# A nanobody against a RusA superfamily protein, side chain by side chain

The target was a crossover junction endodeoxyribonuclease RusA superfamily protein from Mycobacteriales.

Target sequence: MTSHIVTTPWTKPPLSLNDRHHWRAKAHITADIRHTTAVLAKHSRVPTGAAHATVTLHYRPRDNRRRDADNLLATAKACFDGLIDHGLVTDDTPDLMTKAMPVIHPAVRGAAGELWLEITTTEGAQA

Starting nanobody, numbered sequentially along the chain: EVQLVESGGGLVQPGGSLRLSCAASGFPFDVFSMSWVRQAPGKGLEWVADISALGGIPYYVDSVKGRFTISRDNAKKSLYLQMNSLRAEDTAVYYCARVKRAYTGEGEIDHRGQGTLVTVSS

This is the structural model for those sequences.
């Protein structure tokens, strides 16, 4: 069992801030997230073909204003699709991939926001 | 290491056009939003244009809308700014910038190049 961290280039969730976008803009944002995740997984040497993976989206906002974790679900979905595109698991079924609820962390004074993916894999993984 | 190298600046008359280019290396270019920012003499940095990682969503400051076009070629790891109908107030050093942000608009520049000078003068 191993753990992998994929740091993203985002300081805020790309979708939750713009839920009122026209569907075409939302489709472009979704595609950007999915693509970015797949490329970064490869760059970070996230394994392929894992027997099982648990994936969690983490967000540390720049301030402690009230936020609802449900607003991260659209971003997380696109990230999970990107990891599937990377080949993290051989089949997109609940038995092979656990999609954990996103986690919001306390802000750090003076720090920009940050999003990252935590990926825990079990045997069978190929990097 | 991240490298951003701008080119294409020069002297042009009002109403003229220039095309700026930026060559990127040392990072996965197609996962970052990119920006052009400029600094006029004696002024601070001004955001000019942004473009999403896959190139589908551009954003422009109002003063350049309709005159400037931002684009990118991810296969060539290149960012471009086509500047038409140039005005004296467009005179500035133009920088290619890598930006961390949720989407478009305001973000944090984490790397920029050395810039290319654009002078618009009769």
């Amino acid at each position: 069992m191993t753990s992998h961290i994929v740091t993203t280039p985002w300081t805020k969730p790309p979708l939750s801030l713009n839920d009122r976008h026209h569907w075409r803009a939302k489709a472009h944002i979704t595609a950007d997230i999915r693509h970015t995740t797949a490329v970064l997984a490869k760059h970070s040497r996230v394994p392929t073909g894992a027997a099982h993976a648990t994936v969690t989206l983490h967000y540390r906002p720049r301030d402690n204003r009230r936020r609802d974790a449900d607003n991260l679900l659209a971003t997380a979905k696109a990230c999970f699709d990107g990891l599937i595109d990377h080949g993290l698991v051989t089949d997109d079924t609940p038995d092979l991939m656990t999609k954990a609820m996103p986690v919001i962390h306390p802000a750090v004074r003076g720090a920009a926001g940050e999003l990252w993916l935590e990926i825990t894999t079990t045997e069978g993984a190929q990097a | 290491e991240v490298q951003l190298v701008e080119s294409g600046g020069g002297l042009v008359q009002p109403g003229g056009s220039l095309r700026l280019s930026c060559a990127a290396s040392g990072f996965p270019f197609d996962v970052f939003s990119m920006s052009w920012v400029r600094q006029a003499p004696g002024k601070g940095l001004e955001w000019v244009a942004d473009i999403s990682a896959l190139g589908g969503i551009p954003y422009y400051v109002d003063s350049v809308k309709g005159r400037f076009t931002i684009s990118r070629d991810n296969a060539k790891k290149s960012l471009y700014l086509q500047m038409n109908s140039l005005r004296a107030e467009d005179t500035a050093v133009y920088y290619c910038a890598r930006v961390k942000r949720a989407y478009t608009g305001e973000g944090e520049i984490d790397h920029r190049g050395q810039g290319t000078l654009v002078t618009v003068s009769s």

All structures and outcomes here are computed predictions, untested in the lab.

## CDR1, CDR2 and the target's helical face

In round 1, with Leu54→Ile in CDR2, the binder's predicted hold on the target loosened sharply. Leucine had rested against target Ala31, Asp32 and His35, its backbone hydrogen bonding to Asp32. The variant could not be placed reliably. Isoleucine branches closer to the backbone, which may have spoiled the fit against the helix.

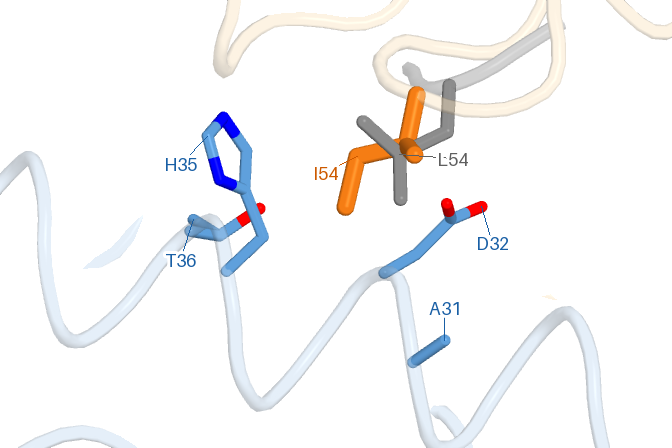
Leu54→Ile near target Ala31, Asp32 and His35, with the old side chain gray, the new one orange and target residues blue. In every panel, a dashed line is a polar contact in that particular model; a bond that most other predictions lack is treated as absent in the text.

Round 2 combined Asp30→Glu, Ala53→Gly and Ile57→Asp, which together were predicted to disfavor binding. Binder Asp30 had hydrogen bonded to target His35, Ala53 had grazed target Asp32, and Ile57 had covered target His28 and Ile29. No dependable pose emerged, so although a charge beside greasy Ile29 looks unfavorable, no single mutation could be blamed.

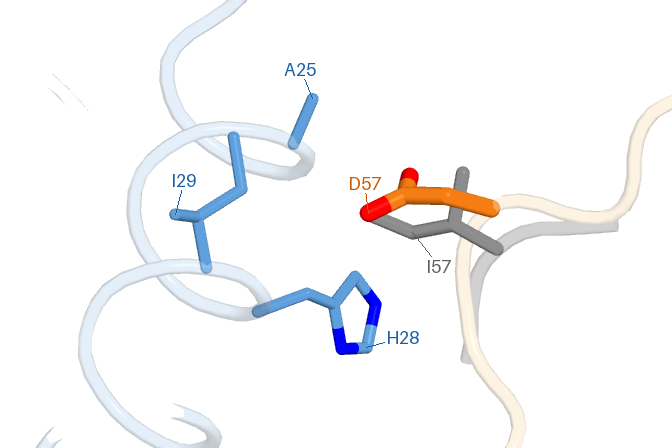
Ile57→Asp, laid onto the earlier pose, near target Ala25, His28 and Ile29.

Following Leu54→Phe in round 3, the target was expected to be bound far worse than by the baseline, still the starting design. The model found no convincing arrangement to replace leucine's contacts. With both isoleucine and phenylalanine failing, this site seemed to select for shape as well as hydrophobicity.

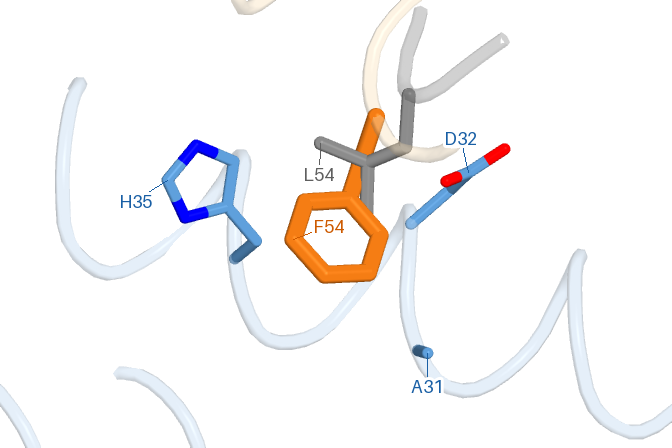
Leu54→Phe near target Ala31, Asp32 and His35.

The modelled interface after round 4's Asp30→Gly, in CDR1, was plausibly much less stable. Glycine removed the side chain that had touched and hydrogen bonded to target His35, and the pose became uncertain. Losing that anchor, or making the loop floppier, could explain it.

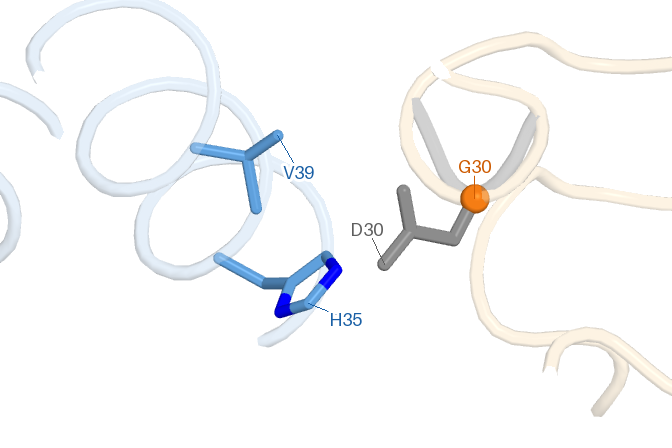
Asp30→Gly, laid onto the earlier pose, near target His35 and Val39.

Versus the baseline, round 5's Pro28→Ile was predicted to bind better. The CDR1 proline had only brushed target Val39, Leu40 and His43, whereas isoleucine settled against His43, perhaps thanks to its longer reach. This variant became the baseline.

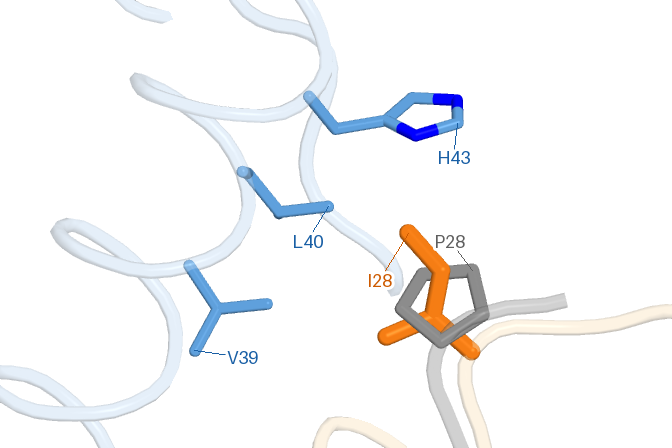
Pro28→Ile near target Val39, Leu40 and His43.

With Gly55→Arg in round 6, the computed hold weakened greatly. The CDR2 glycine had made no consistent target contact, and the variant had no trustworthy pose, so the contacts offered no explanation.

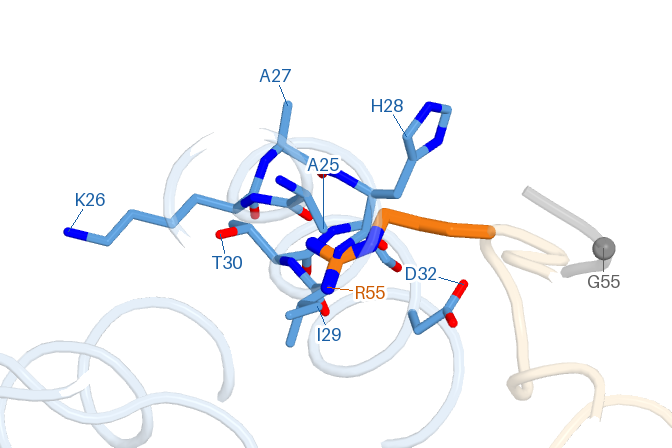
Gly55→Arg, laid onto the earlier pose, beside target residues Ala25 through Asp32.

Next door, round 7's Gly56→Asn disfavored predicted binding. Asparagine leaned on target His28, which glycine had hardly reached, but a salt bridge between binder Glu108 and target Arg62 disappeared. The added bulk may have nudged the binder out of position.

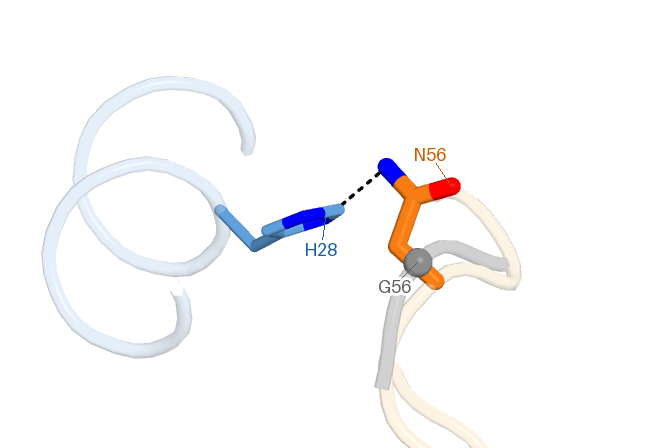
Gly56→Asn beside target His28.

## CDR1 between the helix and the Pro9 loop

Following Phe32→Tyr in round 8, the target was predicted to be bound about as well as by the baseline. Either ring lay against Pro9 in a target loop, suggesting that the aromatic face mattered and the extra hydroxyl added little. Phe32 stayed.

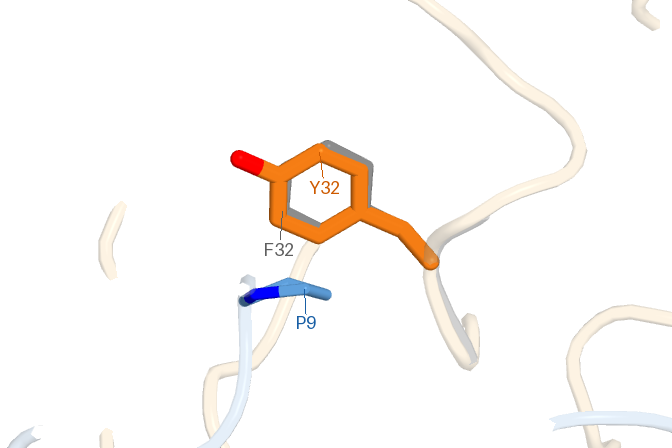
Phe32→Tyr beside target Pro9.

After round 9's Asp30→Glu, Phe32→Tyr and Gly55→Arg, the modelled interface was plausibly far less stable. Tyr32 kept the contact with target Pro9, and Arg55 met target His28 and formed a salt bridge with target Asp32. However, Glu30 lost the hydrogen bond to target His35, binder Val31 left target Leu40, and binder Leu54 lost its Ala31 contact and backbone bond to Asp32. The new charge pair apparently could not cover those losses.

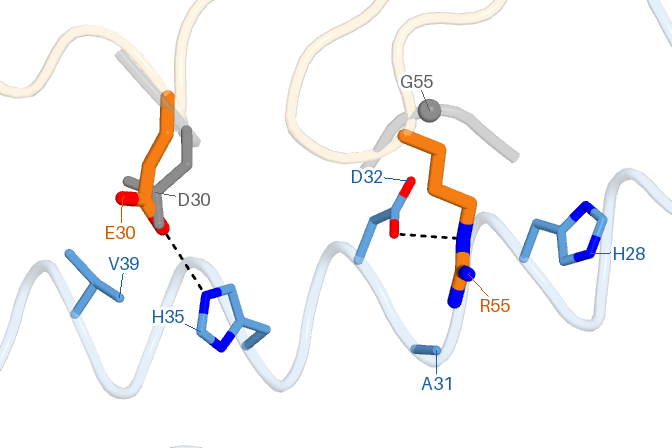
Asp30→Glu and Gly55→Arg near target His28, Asp32 and His35.

Against the baseline, round 10's Ile28→Pro, Asp30→Glu and Phe32→Tyr gave much worse predicted binding. Pro28 and Tyr32 still touched target His43 and Pro9, respectively, but Glu30 lay against target Val39 instead of bonding to His35. Trading a polar partner for a hydrophobic one is a poor deal for a carboxylate and may have contributed.

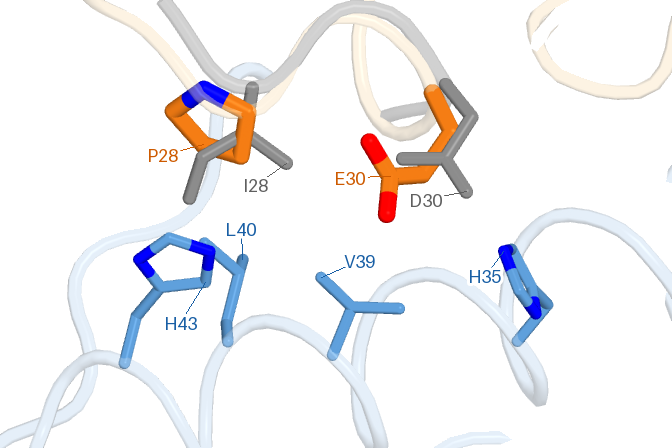
Asp30→Glu and Ile28→Pro near target His35, Val39 and His43.

## Binder position 108 and the helix contacts

With Glu108→His in CDR3, round 11 left the predicted hold essentially unchanged. Glutamate's salt bridge to target Arg62 vanished and histidine found no lasting partner, so that bridge seemed to be worth little. The baseline kept Glu108.

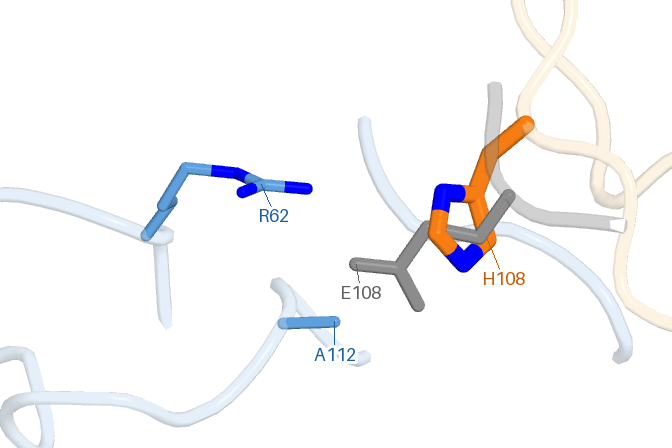
Glu108→His near target Arg62 and Ala112.

In round 12, Asp30→Glu, Gly55→Arg and Glu108→Tyr together disfavored computed binding. Arg55 paired with target Asp32 and hydrogen bonded to the backbone of target His28. Position 108 exchanged target Arg62 for Ala112, and binder Ile28 gained target Leu40. Yet Glu30 merely skimmed target Val39, and binder Val31 and Leu54 suffered the same losses as in round 9. Once again, the His35 bond was missing.

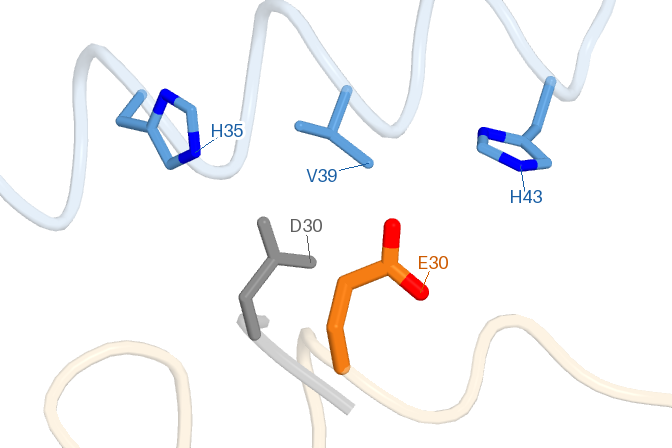
Asp30→Glu near target His35, Val39 and His43.

Following Ile28→Pro, Asp30→Glu and Gly55→Arg in round 13, the target was predicted to be bound better than by the baseline. This time Glu30 hydrogen bonded to target His35, while Arg55 hydrogen bonded to target His28 and bridged to Asp32. Pro28 kept the contact with target His43. In CDR3, Lys100 gained a hydrogen bond to the backbone of target Thr8, and the backbones of Arg101 and Ala102 bonded to target Pro9 and Thr11.

These gains apparently outweighed binder Leu54 losing its Ala31 contact and Asp32 bond, and binder Ile57 leaving His28. Glu30 and Arg55 had previously appeared only in losing variants, but never together with Pro28. Proline's rigidity may have let both long side chains engage at once, though no round isolated that effect. All three mutations entered the baseline.

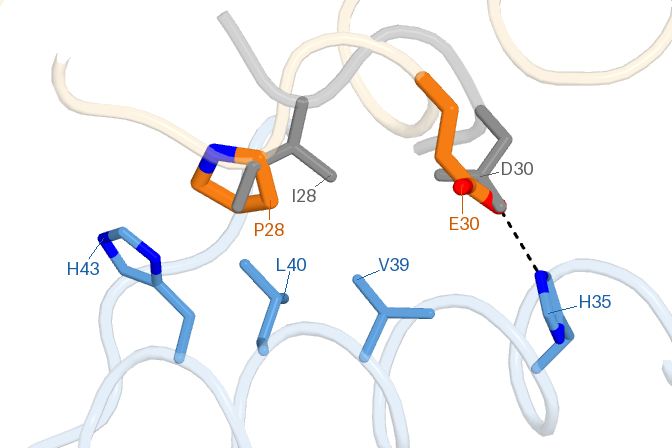
Ile28→Pro and Asp30→Glu near target His35, Val39 and His43.

## CDR3 and the target's loops

The modelled interface after round 14's Ala102→Glu was plausibly much less stable. Glutamate preserved alanine's backbone bond to target Thr11 and its contact with Lys12, and added salt bridges to target Lys12 and Arg62. Those contacts did not explain the drop, though stripping water from a charge can cost more than a salt bridge repays.

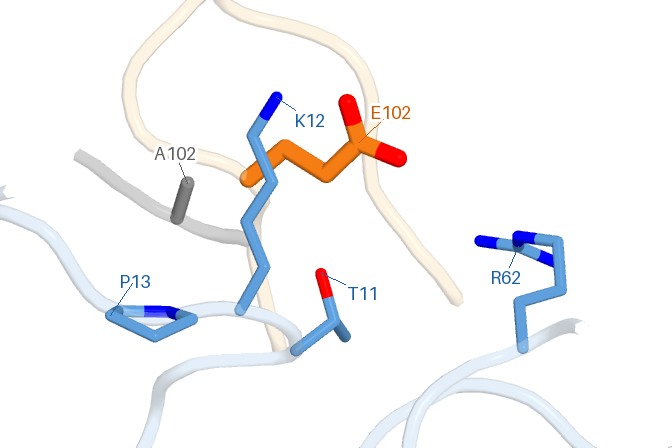
Ala102→Glu near target Thr11, Lys12 and Arg62.

Versus the baseline, round 15's Val99→Lys, Arg101→Val and Tyr103→His gave about equal predicted binding. Position 99 had no regular target partner before or after. Val101 kept arginine's bonds to target Pro9 and Thr11, which ran backbone to backbone and so presumably tolerated a different side chain. His103 retained target Ile29 but gave up tyrosine's contacts with Pro14 and Asp32, including the Asp32 hydrogen bond, and binder Arg55 lost its bond to His28. None of these mutations was kept.

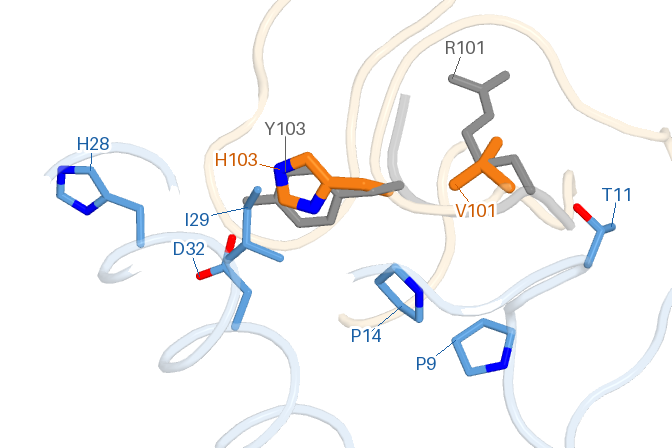
Tyr103→His and Arg101→Val near target Pro9, Thr11, Ile29 and Asp32.

With Glu30→Asn, Arg55→Lys and Tyr103→Ser in round 16, the predicted grip loosened drastically, leaving no reliable pose. Glu30 had bonded to target His35, while Arg55 and Tyr103 had both engaged target Asp32. All three replacements were shorter and may have fallen short of the helix, but their effects could not be separated.

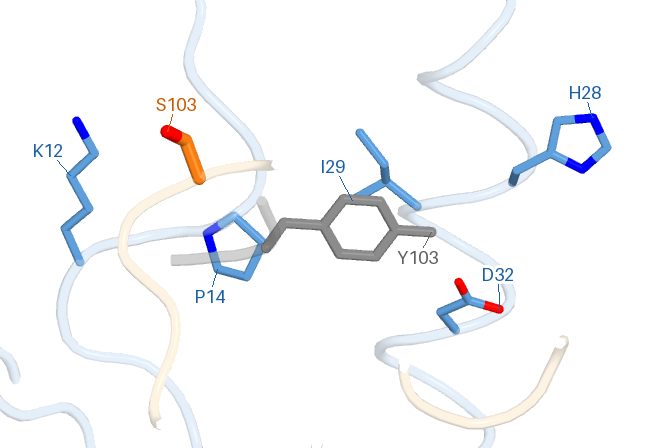
Tyr103→Ser, laid onto the earlier pose, near target Pro14, Ile29 and Asp32.

In round 17, Glu108→His within CDR3 was predicted to favor binding, and it was kept. In this baseline, glutamate sat against target Ala112 with no bridge to Arg62, and histidine made the same contact. A mostly neutral ring may suit alanine better than an unpaired charge does. In round 11 the same swap had also cost a salt bridge, which could be why it only broke even there.

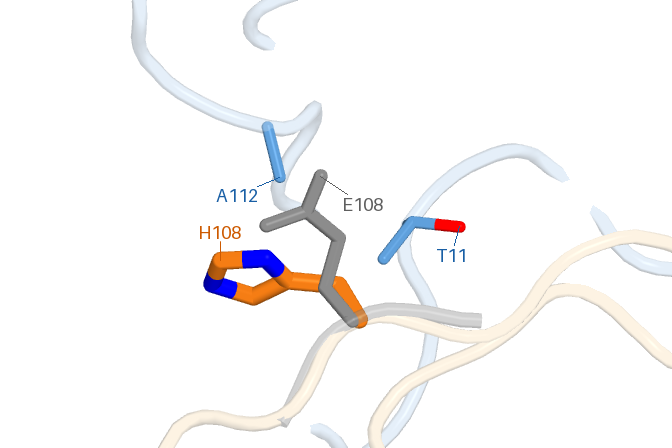
Glu108→His near target Thr11 and Ala112.

## What this target wants from a binder

The round 17 variant was the best overall, with far better predicted binding than the start. It differed by Asp30→Glu, Gly55→Arg and Glu108→His.

Final sequence: EVQLVESGGGLVQPGGSLRLSCAASGFPFEVFSMSWVRQAPGKGLEWVADISALRGIPYYVDSVKGRFTISRDNAKKSLYLQMNSLRAEDTAVYYCARVKRAYTGEGHIDHRGQGTLVTVSS

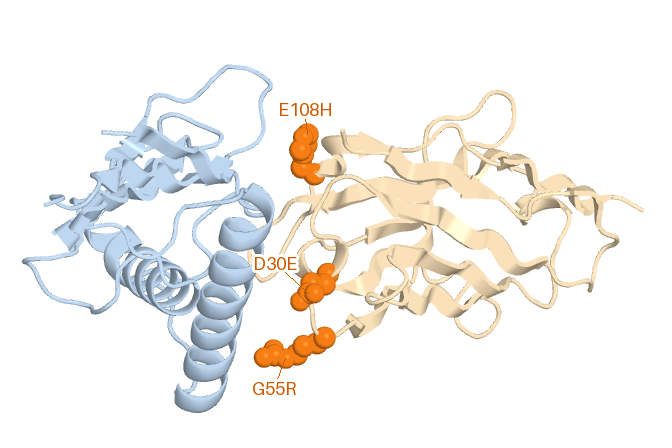
The final complex, with the target pale blue, the binder pale orange and side chains that differ from the start as orange spheres.

Along the helix, the predictions favored an acidic residue at binder position 30 that could hydrogen bond to target His35, with binder Val31 against target Thr36, Val39 and Leu40, and leucine at binder position 54. Binder Arg55 complemented target Asp32, but belonged to an improved design only alongside Pro28 and Glu30, so those three are best treated as a set. Binder position 103 appeared to suit a ring over target Ile29.

At the target's loops, the predictions favored an aromatic ring at binder position 32 against Pro9, CDR3 hydrogen bonds to the backbone of Thr8, Pro9 and Thr11, a small Ala102 beside target Lys12, and His108 beside target Ala112.

They disfavored isoleucine or phenylalanine at binder position 54, glycine at 30, asparagine at 56 and glutamate at 102. An added salt bridge was no guarantee of better predicted binding, and every variant seen to lose the His35 hydrogen bond fell behind.